Student: The target is a tetratricopeptide repeat protein from Nitrospirota, possibly just one domain of it: MIRHSPISQAATLGIACLLLGLSGCAADPYQQRADVVKSHVESFYDSLKTDRVESALHANHKIEAMATEMGESIRKRMQQPGMNQPDQEWALLKTTNETAAENWMALARYFTVKKQYDQARTTYQRVISTYRSTNNGSYADQATRGLKDLEMLTPAPSK

The starting minibinder is: MVDFDDPAEYRRFGERIFEVVENGEPIAEALGLSEEEYEQGLWVLRQLYPDQSDEEYERRLGRPA

A model of the two together, with the target as the first chain:
């Protein structure tokens, strides 16, 4: 009677153990979201390590989607009188956006090492346009420097 | 000066930005923002009100180019 994967049953038992933890102490929802972001970061770098660019893009887009959802949640709560805003949600929003920007920078450097210079340039431009003010503009400054370095390595492409 | 690495100070800054925006006042003049605080204010606006142009965020923050 072992026609189905025992690995699936082991994963199910692991989930059940986590649910038992809920009966004794509710999980911190902000830590849970931070752990999901961390898992997407791991997926992003594992994908680059195996040269799976589309999977790396997908992983970082998931991180960006989470940041968008956090910003919408914060705004909606502030529009409701008497709704408190936890410090942790603001902190998580900040670090989630910084993580996404860092991953785009890493992807641009990956493209540079692989001599895919048009894709490196496009990725730096995304950081500049999307993360201009993140961390006082430090990611946009880094991406601008990366574009300058690429121009020294290659002719500028026609737009 | 706001410590943007302190979650409570960051939250309070974001709430001040939101409140001033909802009243329709230029944030930089209403709050006396430093250069660093201006950049963080732009970041807060981008998070709370996505899909606006950079010119619109700067207009709402009160320092036109």
């Amino acid at each position: 009677m072992i026609r189905h994967s025992p690995i699936s049953q082991a994963a199910t038992l692991g989930i059940a153990c986590l649910l038992l933890g809920l009966s004794g102490c509710a999980a911190d929802p902000y830590q849970q979201r931070a752990d999901v972001v961390k898992s997407h970061v791991e997926s992003f770098y594992d994908s680059l390590k195996t040269d799976r660019v589309e999977s790396a893009l997908h992983a970082n887009h998931k991180i960006e989607a989470m940041a968008t959802e956090m910003g919408e949640s914060i705004r909606k709560r502030m529009q409701q009188p008497g709704m408190n805003q936890p410090d942790q949600e603001w902190a998580l929003l900040k670090t989630t956006n910084e993580t996404a920007a860092e991953n785009w920078m890493a992807l641009a450097r990956y493209f540079t090492v692989k001599k895919q210079y048009d894709q490196a340039r496009t990725t730096y431009q995304r950081v500049i346009s999307t993360y201009r003010s993140t961390n006082n503009g430090s990611y946009a400054d880094q991406a601008t420097r990366g574009l300058k370095d690429l121009e020294m390595l290659t002719p500028a492409p026609s737009k | 000066m706001v410590d943007f690495d302190d979650p409570a100070e960051y939250r309070r800054f974001g709430e001040r930005i939101f409140e001033v925006v909802e009243n329709g006042e230029p944030i930089a003049e209403a709050l006396g923002l430093s250069e660093e605080e201006y950049e963080q204010g732009l970041w807060v606006l981008r998070q709370l009100y996505p899909d606006q142009s950079d010119e619109e965020y700067e207009r709402r923050l009160g320092r036109p180019a």

Tutor: Every structure and outcome here reflects how a prediction sees the interface, and none is a laboratory measurement.

Student: The first step is A8D+Q47R. The binder's A8 only grazes the target's D87, while Q47 lies against the target's L93 and hydrogen-bonds to N97.

Tutor: The modelled interaction gets weaker. R47 keeps both partners, and also reaches the target's A67 and hydrogen-bonds to T68. But D8 puts a negative charge beside D87. That repulsion may outweigh the added contacts, though the two changes aren't tested apart.

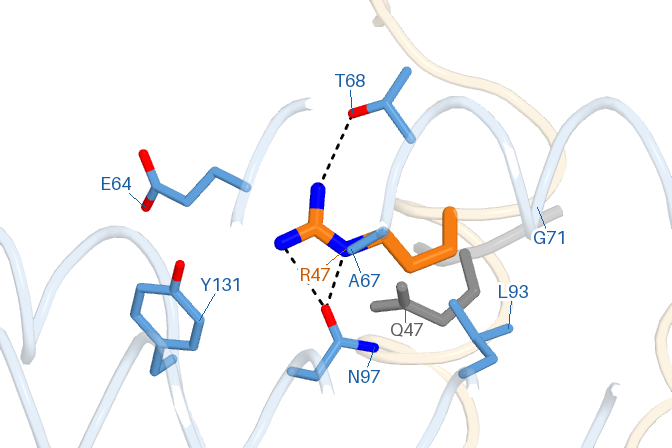
Q47R, with the old side chain in gray, the new one in orange, and target residues including A67, T68, L93 and N97 in blue. Here and below, any dashes link polar atoms that lie close in one sampled model; only those that persist from model to model count as bonds in the text.

Student: What about F18I+W43D+L48W? F18 rests on the target's M78 and Q79, and W43 on N97. L48 sits among the target's I74, R75, M78 and W90, with a backbone hydrogen bond to R75.

Tutor: Computed binding goes down sharply, and the binder has no reliable placement. Crowding by W48 or the loss of two aromatic rings could each be responsible.

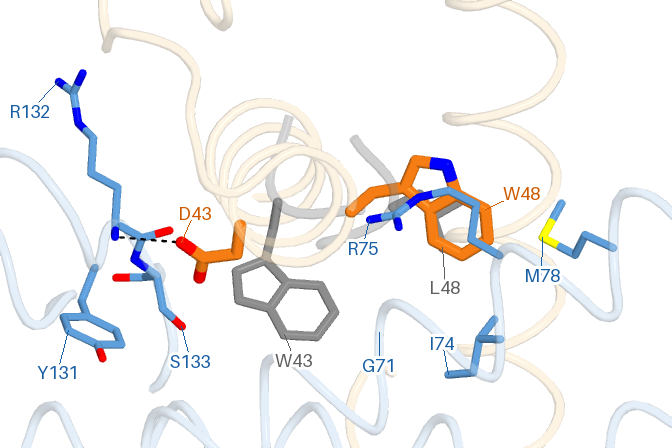
L48W and W43D, with target residues including I74, R75, M78 and R132.

Student: Next is A8D+Y10F+V44L. A8 is just within reach of the target's D87, Y10 lies against its W90 and K94, and V44 also meets W90.

Tutor: This is a poorer predicted binder, and its position is too uncertain to read contacts from. Both variants with D8 have lost ground, which fits repulsion from D87, but the changes around W90 could matter too.

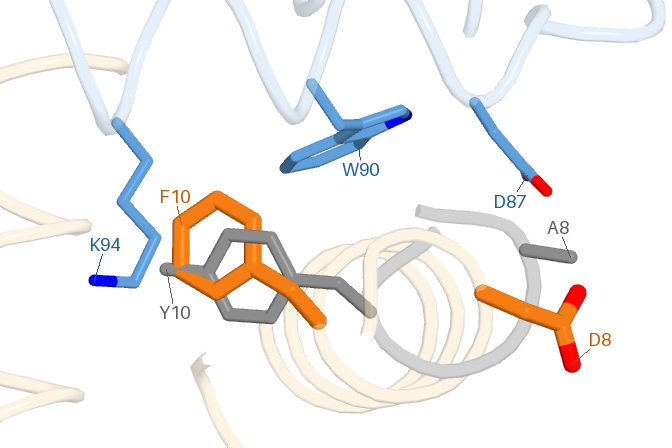
Y10F and A8D beside the target's D87, W90 and K94.

Student: And R11E+E15D+Q40E? R11, in the binder's first helix, forms a salt bridge with the target's D87, hydrogen-bonds to the Q85 backbone and lies against Q85, D87 and W90. E15 touches the target's M78, and Q40 brushes N136.

Tutor: It underperforms badly in silico, with no settled binding mode. Reversing the charge that faces D87 is the obvious suspect, although this step alone can't single it out.

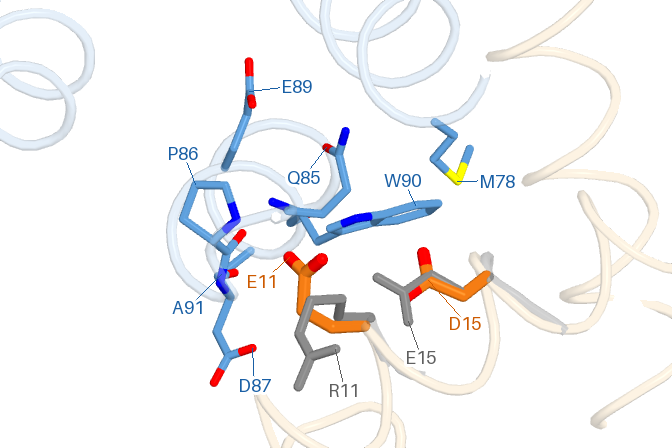
R11E and E15D laid onto the template's pose, near the target's M78, Q85, D87 and W90.

Student: Then what does R11E do alone, in place of that arginine by the target's Q85, D87 and W90?

Tutor: It is predicted to weaken binding greatly, again leaving the placement uncertain. So this change suffices for a large loss. Glutamate probably repels the aspartate that arginine attracts, and it can't donate a side-chain hydrogen bond to the Q85 backbone.

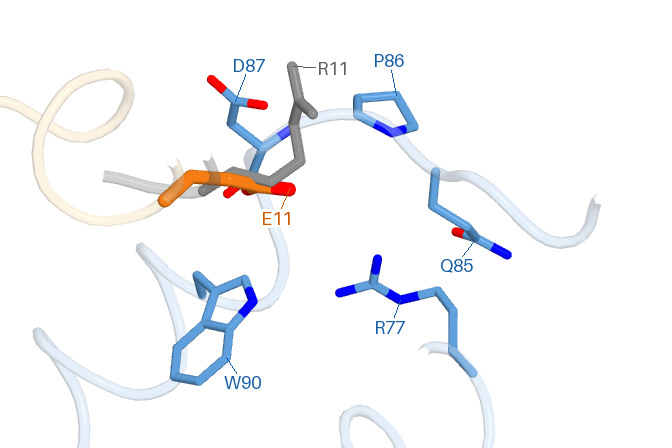
R11E with target residues including Q85, D87 and W90.

Student: Q47F replaces the third-helix glutamine that touches the target's L93 and hydrogen-bonds to N97. How does it fare?

Tutor: Computed binding is essentially unchanged, and the template keeps Q47. The phenylalanine lies against both L93 and N97. Its nonpolar surface may make up for the missing hydrogen bond.

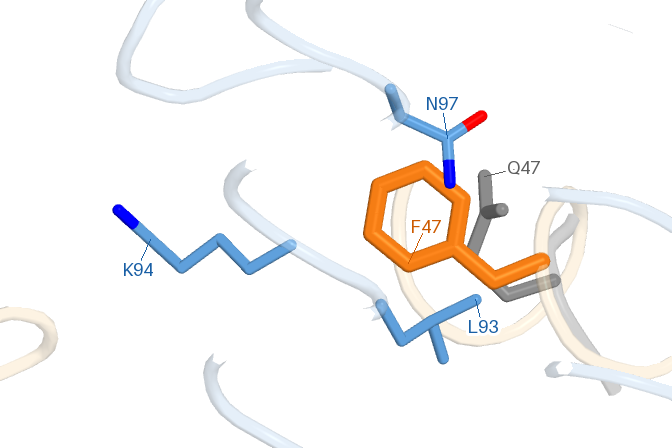
Q47F next to the target's L93, K94 and N97.

Student: Now E39D+Y49A. E39 makes only glancing contact with the target's S133 and N136, and Y49, in a binder loop, leans on the target's R75.

Tutor: Here the modelled interaction gets weaker. D39 gains a backbone hydrogen bond to S133, and the binder's E58 pairs with the target's R132. However, A49 has no lasting contact, and the binder's L48 loses the target's M78. Removing the ring from R75 plausibly loosens that patch, though D39 may share the blame.

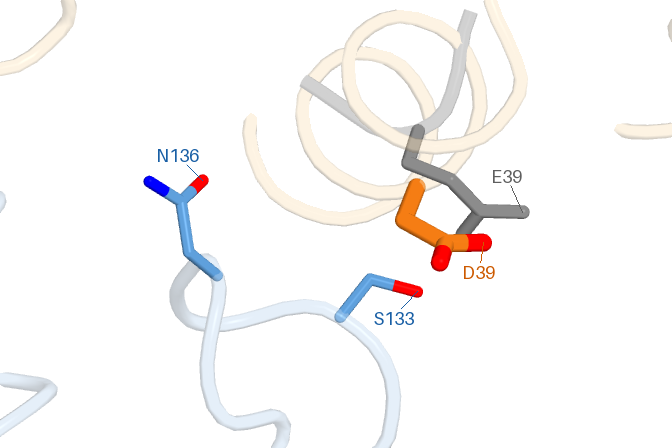
E39D near the target's S133 and N136.

Student: What happens with D5M+R11N+L48I? D5 has a salt bridge to the target's K94, R11 has one to D87, and L48 nestles among I74, R75, M78 and W90.

Tutor: The result is a much poorer predicted binder with no dependable pose. Neither salt bridge can form, and isoleucine branches closer to the backbone than leucine, so it may fit differently. Their shares can't be separated.

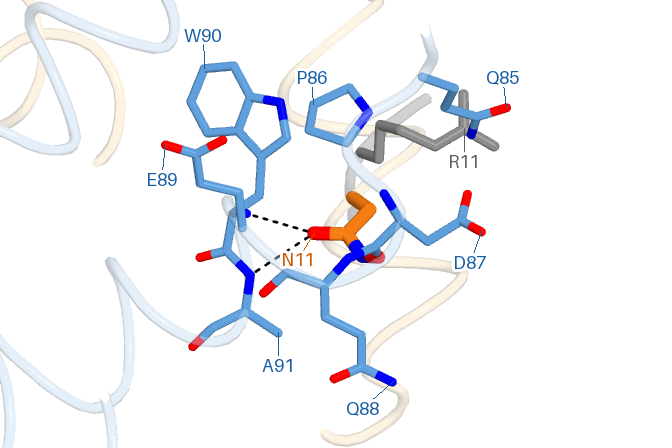
R11N with target residues including Q85, D87 and W90.

Student: Then comes F18Y+D51G. F18 contacts the target's M78 and Q79, while D51, in a binder loop, has no regular partner.

Tutor: This pair outperforms the template in silico and replaces it. Y18 lies on the target's R75 and M78. The binder's E15 gains contact with W90 and its Q40 hydrogen-bonds to N135, although L48 loses M78. G51 makes no steady contact, but glycine might let the loop settle more easily. Either change could account for the gain.

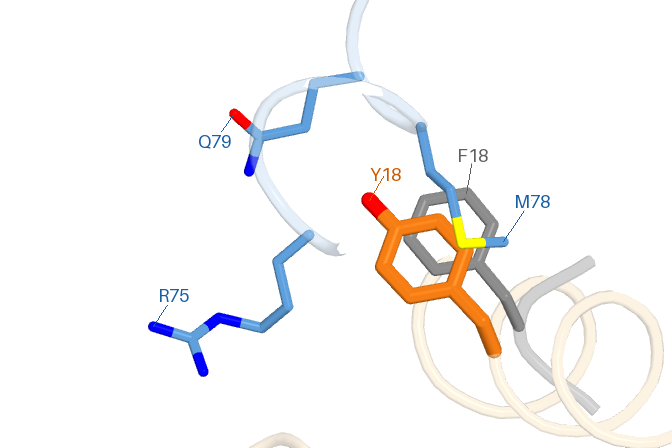
F18Y beside the target's R75, M78 and Q79.

Student: On that new template, what about E15L? The glutamate lies against the target's M78, Q85 and W90.

Tutor: Computed binding goes down steeply. Leucine touches the same residues, and the binder's L48 regains M78, while Q40 loses its bond to the target's N135. The contacts hardly explain so large a drop. Perhaps the glutamate's charge helps hold the neighboring R11 in place.

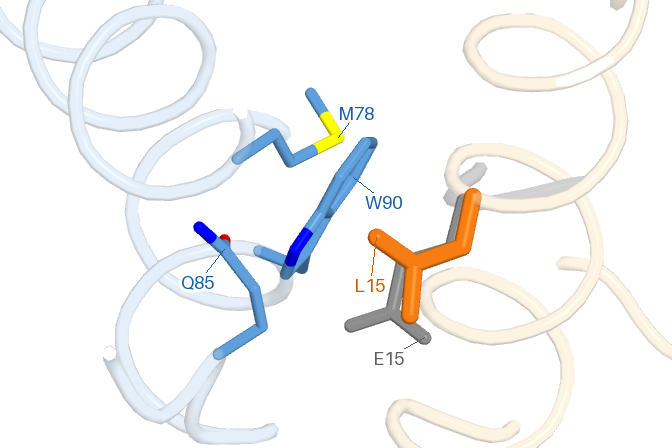
E15L with the target's M78, Q85 and W90.

Student: And D5T+Y18R? D5 pairs with the target's K94, and Y18 covers R75 and M78.

Tutor: Together they are predicted to weaken binding severely, and no clear pose emerges. Threonine can't form the salt bridge, and R18 would bring a positive charge toward the target's R75. Either could be costly.

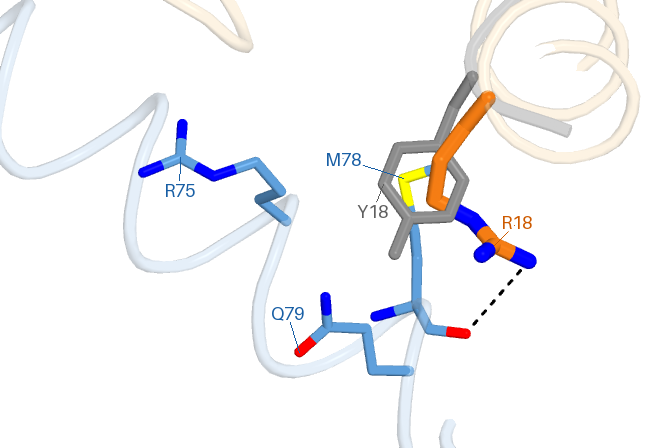
Y18R near the target's R75, M78 and Q79.

Student: F4H changes a residue in the binder's opening loop that only skims the target's K94 and N135.

Tutor: The modelled interaction gets much weaker. H4 actually sits more closely against K94, so the contacts don't account for it. The more hydrophobic phenylalanine may help organize the binder's own loop.

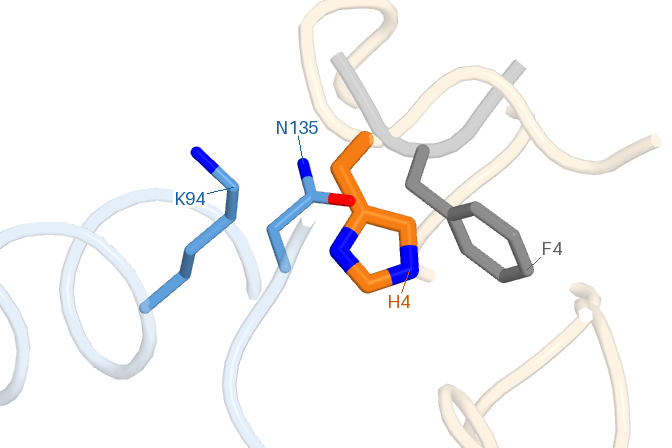
F4H beside the target's K94 and N135.

Student: How about P7L+L48F? P7, in the first helix, rests on the target's D87 and A91. L48 touches the target's I74, R75 and W90 and has its backbone bond to R75.

Tutor: That variant falls far behind in silico. L7 adds W90 and F48 adds M78, while the binder's Y18 and P50 reach the target's Q79 and E72. But the D5 salt bridge to K94 disappears, R11 no longer lies snugly against D87, and E15 leaves W90. The bulkier side chains may shift the first helix, so the added contacts come at the expense of better ones.

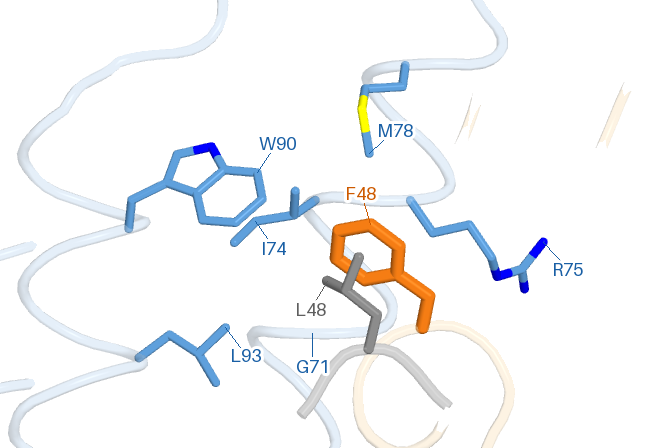
L48F among target residues including I74, R75, M78 and W90.

Student: Next is E36D+Y49F. E36 has no consistent contact with the target, and Y49 lies along the target's R75.

Tutor: It is a poorer predicted binder. D36 still has no partner, and F49 stays on R75. Elsewhere, the binder's L48 loses its packing with R75, E15 loses W90, and Q40 loses its bond to N135. The tyrosine hydroxyl may matter, but so may aspartate's lower preference for helices.

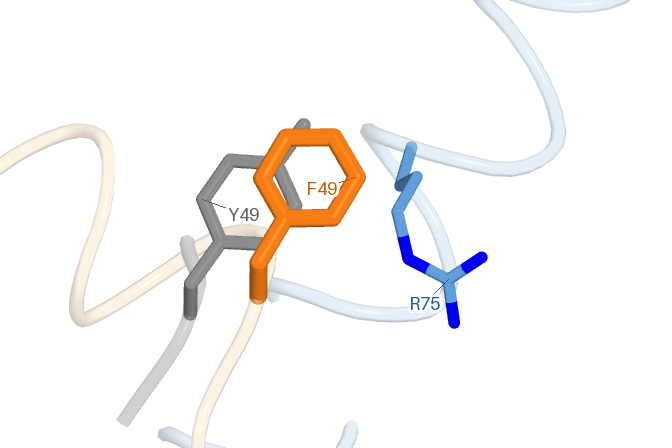
Y49F against the target's R75.

Student: What does Y10L do? The tyrosine sits against the target's W90 and K94.

Tutor: Computed binding goes up markedly, and this becomes the template. L10 keeps both partners. The binder's F4 now rests on K94, Y18 reaches the target's Q79, and W43 trades the target's Y131 for L93. The E15 contact with W90 and the Q40 bond to N135 are lost, so neither seems essential. A smaller nonpolar side chain probably lets the surrounding residues seat better on the target's helix.

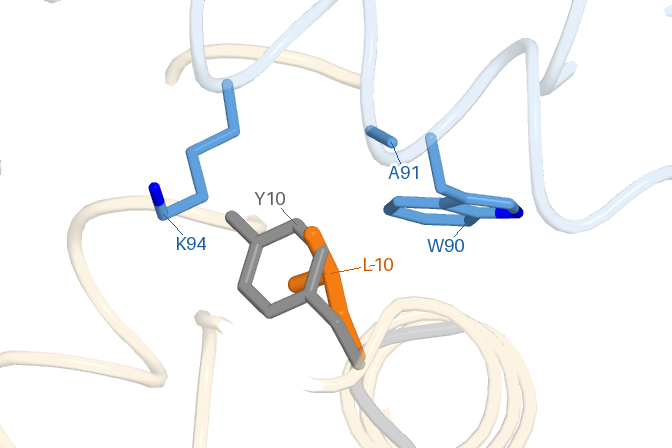
Y10L with the target's W90, A91 and K94.

Student: Now M1E+V44W+R46A. M1 touches the target's N136, and V44 only just meets W90. R46 hydrogen-bonds to the backbone of the target's S129 and T130, though it is near the similarly charged R132.

Tutor: The modelled interaction gets far weaker, with no trustworthy placement. Tryptophan may be too large for the space by W90, and alanine gives up those hydrogen bonds. Any relief from repulsion doesn't rescue the combination.

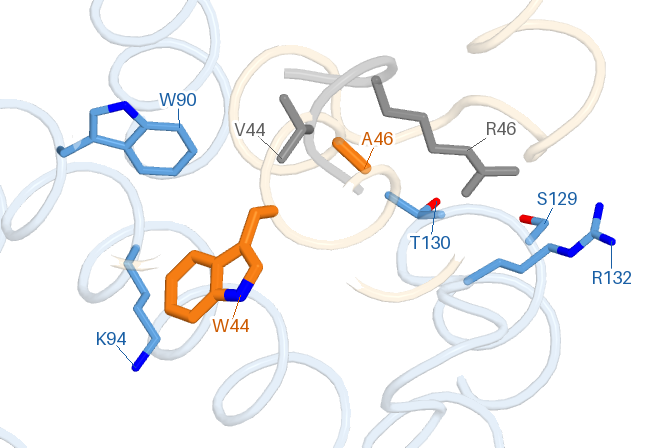
R46A and V44W near the target's W90, K94, S129, T130 and R132.

Student: And F4M+P7R+P50S? F4 lies on the target's K94, P7 on D87 and A91, and P50 is at the fringe of T68.

Tutor: This set is predicted to weaken binding substantially, and the pose is unresolved. Arginine might be expected to suit D87, but it may not fit where the compact proline does. Losing the F4 ring and two prolines could also loosen the binder itself.

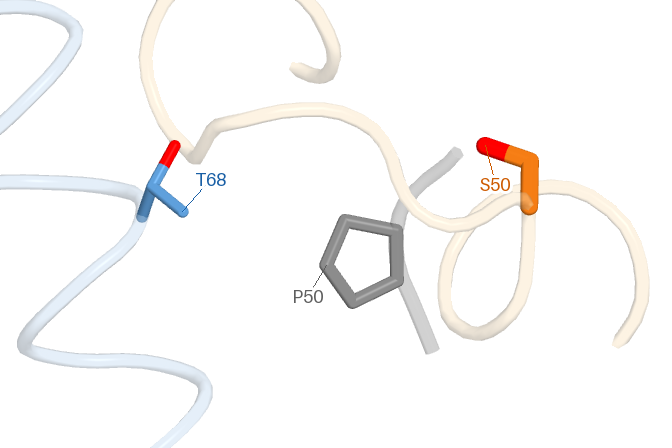
P50S laid onto the template's pose, near the target's T68.

Student: What about Y18F+V20A+G41A? Y18 contacts the target's R75, M78 and Q79. V20 and G41, in the binder's first and third helices, have no steady partners on the target.

Tutor: It is a better predicted binder, and all three changes carry forward. F18 keeps the same partners, so the hydroxyl looks dispensable. Neither alanine makes lasting contact, but the binder's V44 now presses on the target's W90. Alanine favors helices more than glycine or valine does, so a steadier binder is a reasonable guess, without credit to any single change.

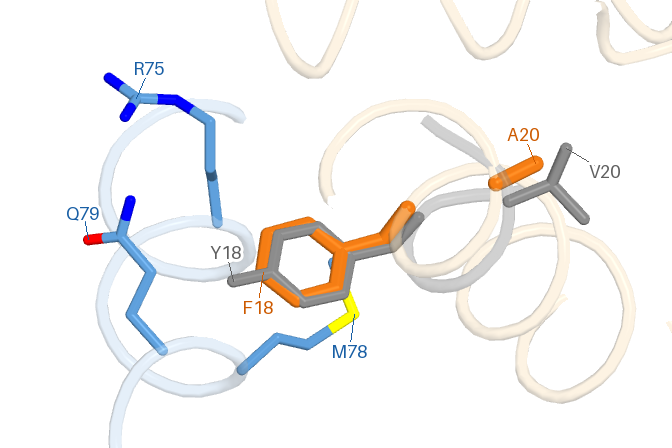
Y18F and V20A, with the target's R75, M78 and Q79.

Student: Then D5S+E39I+L48A. D5 and E39 form salt bridges with the target's K94 and R132, and L48 fills the space among I74, R75, M78 and W90.

Tutor: Computed binding goes down heavily, and the binder finds no convincing position. The changes remove both charge pairs and most of a central hydrophobic side chain, and any of those losses could contribute.

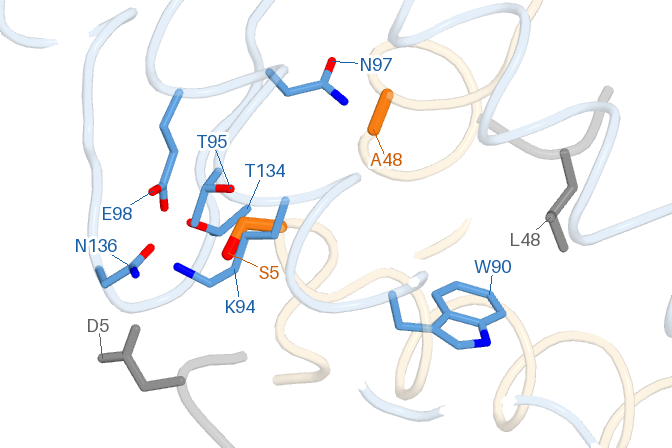
L48A and D5S laid onto the template's pose, with target residues including W90, K94 and N97.

Student: Which design comes out best overall?

Tutor: The template made by Y18F+V20A+G41A. With position 18 back at phenylalanine, it differs from the start by Y10L+V20A+G41A+D51G. It far outperforms the start in silico, and its interface is predicted with confidence.

Its sequence is: MVDFDDPAELRRFGERIFEAVENGEPIAEALGLSEEEYEQALWVLRQLYPGQSDEEYERRLGRPA

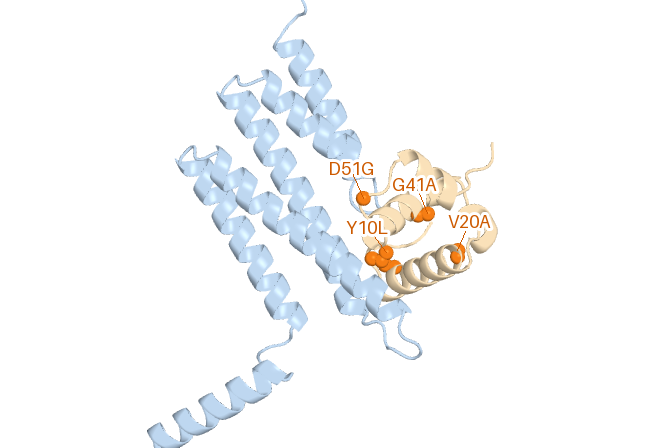
The final complex, with the target in pale blue, the binder in pale orange and the side chains that differ from the start as orange spheres.

Student: So what does this target want from a binder?

Tutor: The predictions favor well-fitted nonpolar side chains around the target's W90 and M78, flanked by complementary charges. On the binder, leucine at 10 against W90 and K94 is the clearest gain. L48 and V44 complete that center, with W43 along the target's L93, K94 and N97. An aromatic ring, F or Y, suits 18, and Y49 covers the target's R75. Position 47 accepts glutamine or phenylalanine.

Among the charges, the binder's R11 facing the target's D87 has the firmest support. D5 opposite K94 and E39 opposite R132 look worth keeping, though neither is changed alone. The predictions also favor retaining the binder's F4 and E15, for reasons the contacts leave unclear. Alanines at 20 and 41 and glycine at 51 may help through the binder's own shape.

They disfavor acidic residues near the target's D87, and every variant that enlarges the binder's P7, V44 or L48 does worse, albeit alongside other changes. Extra contacts alone are a poor guide, since several variants gain them while their predicted binding falls.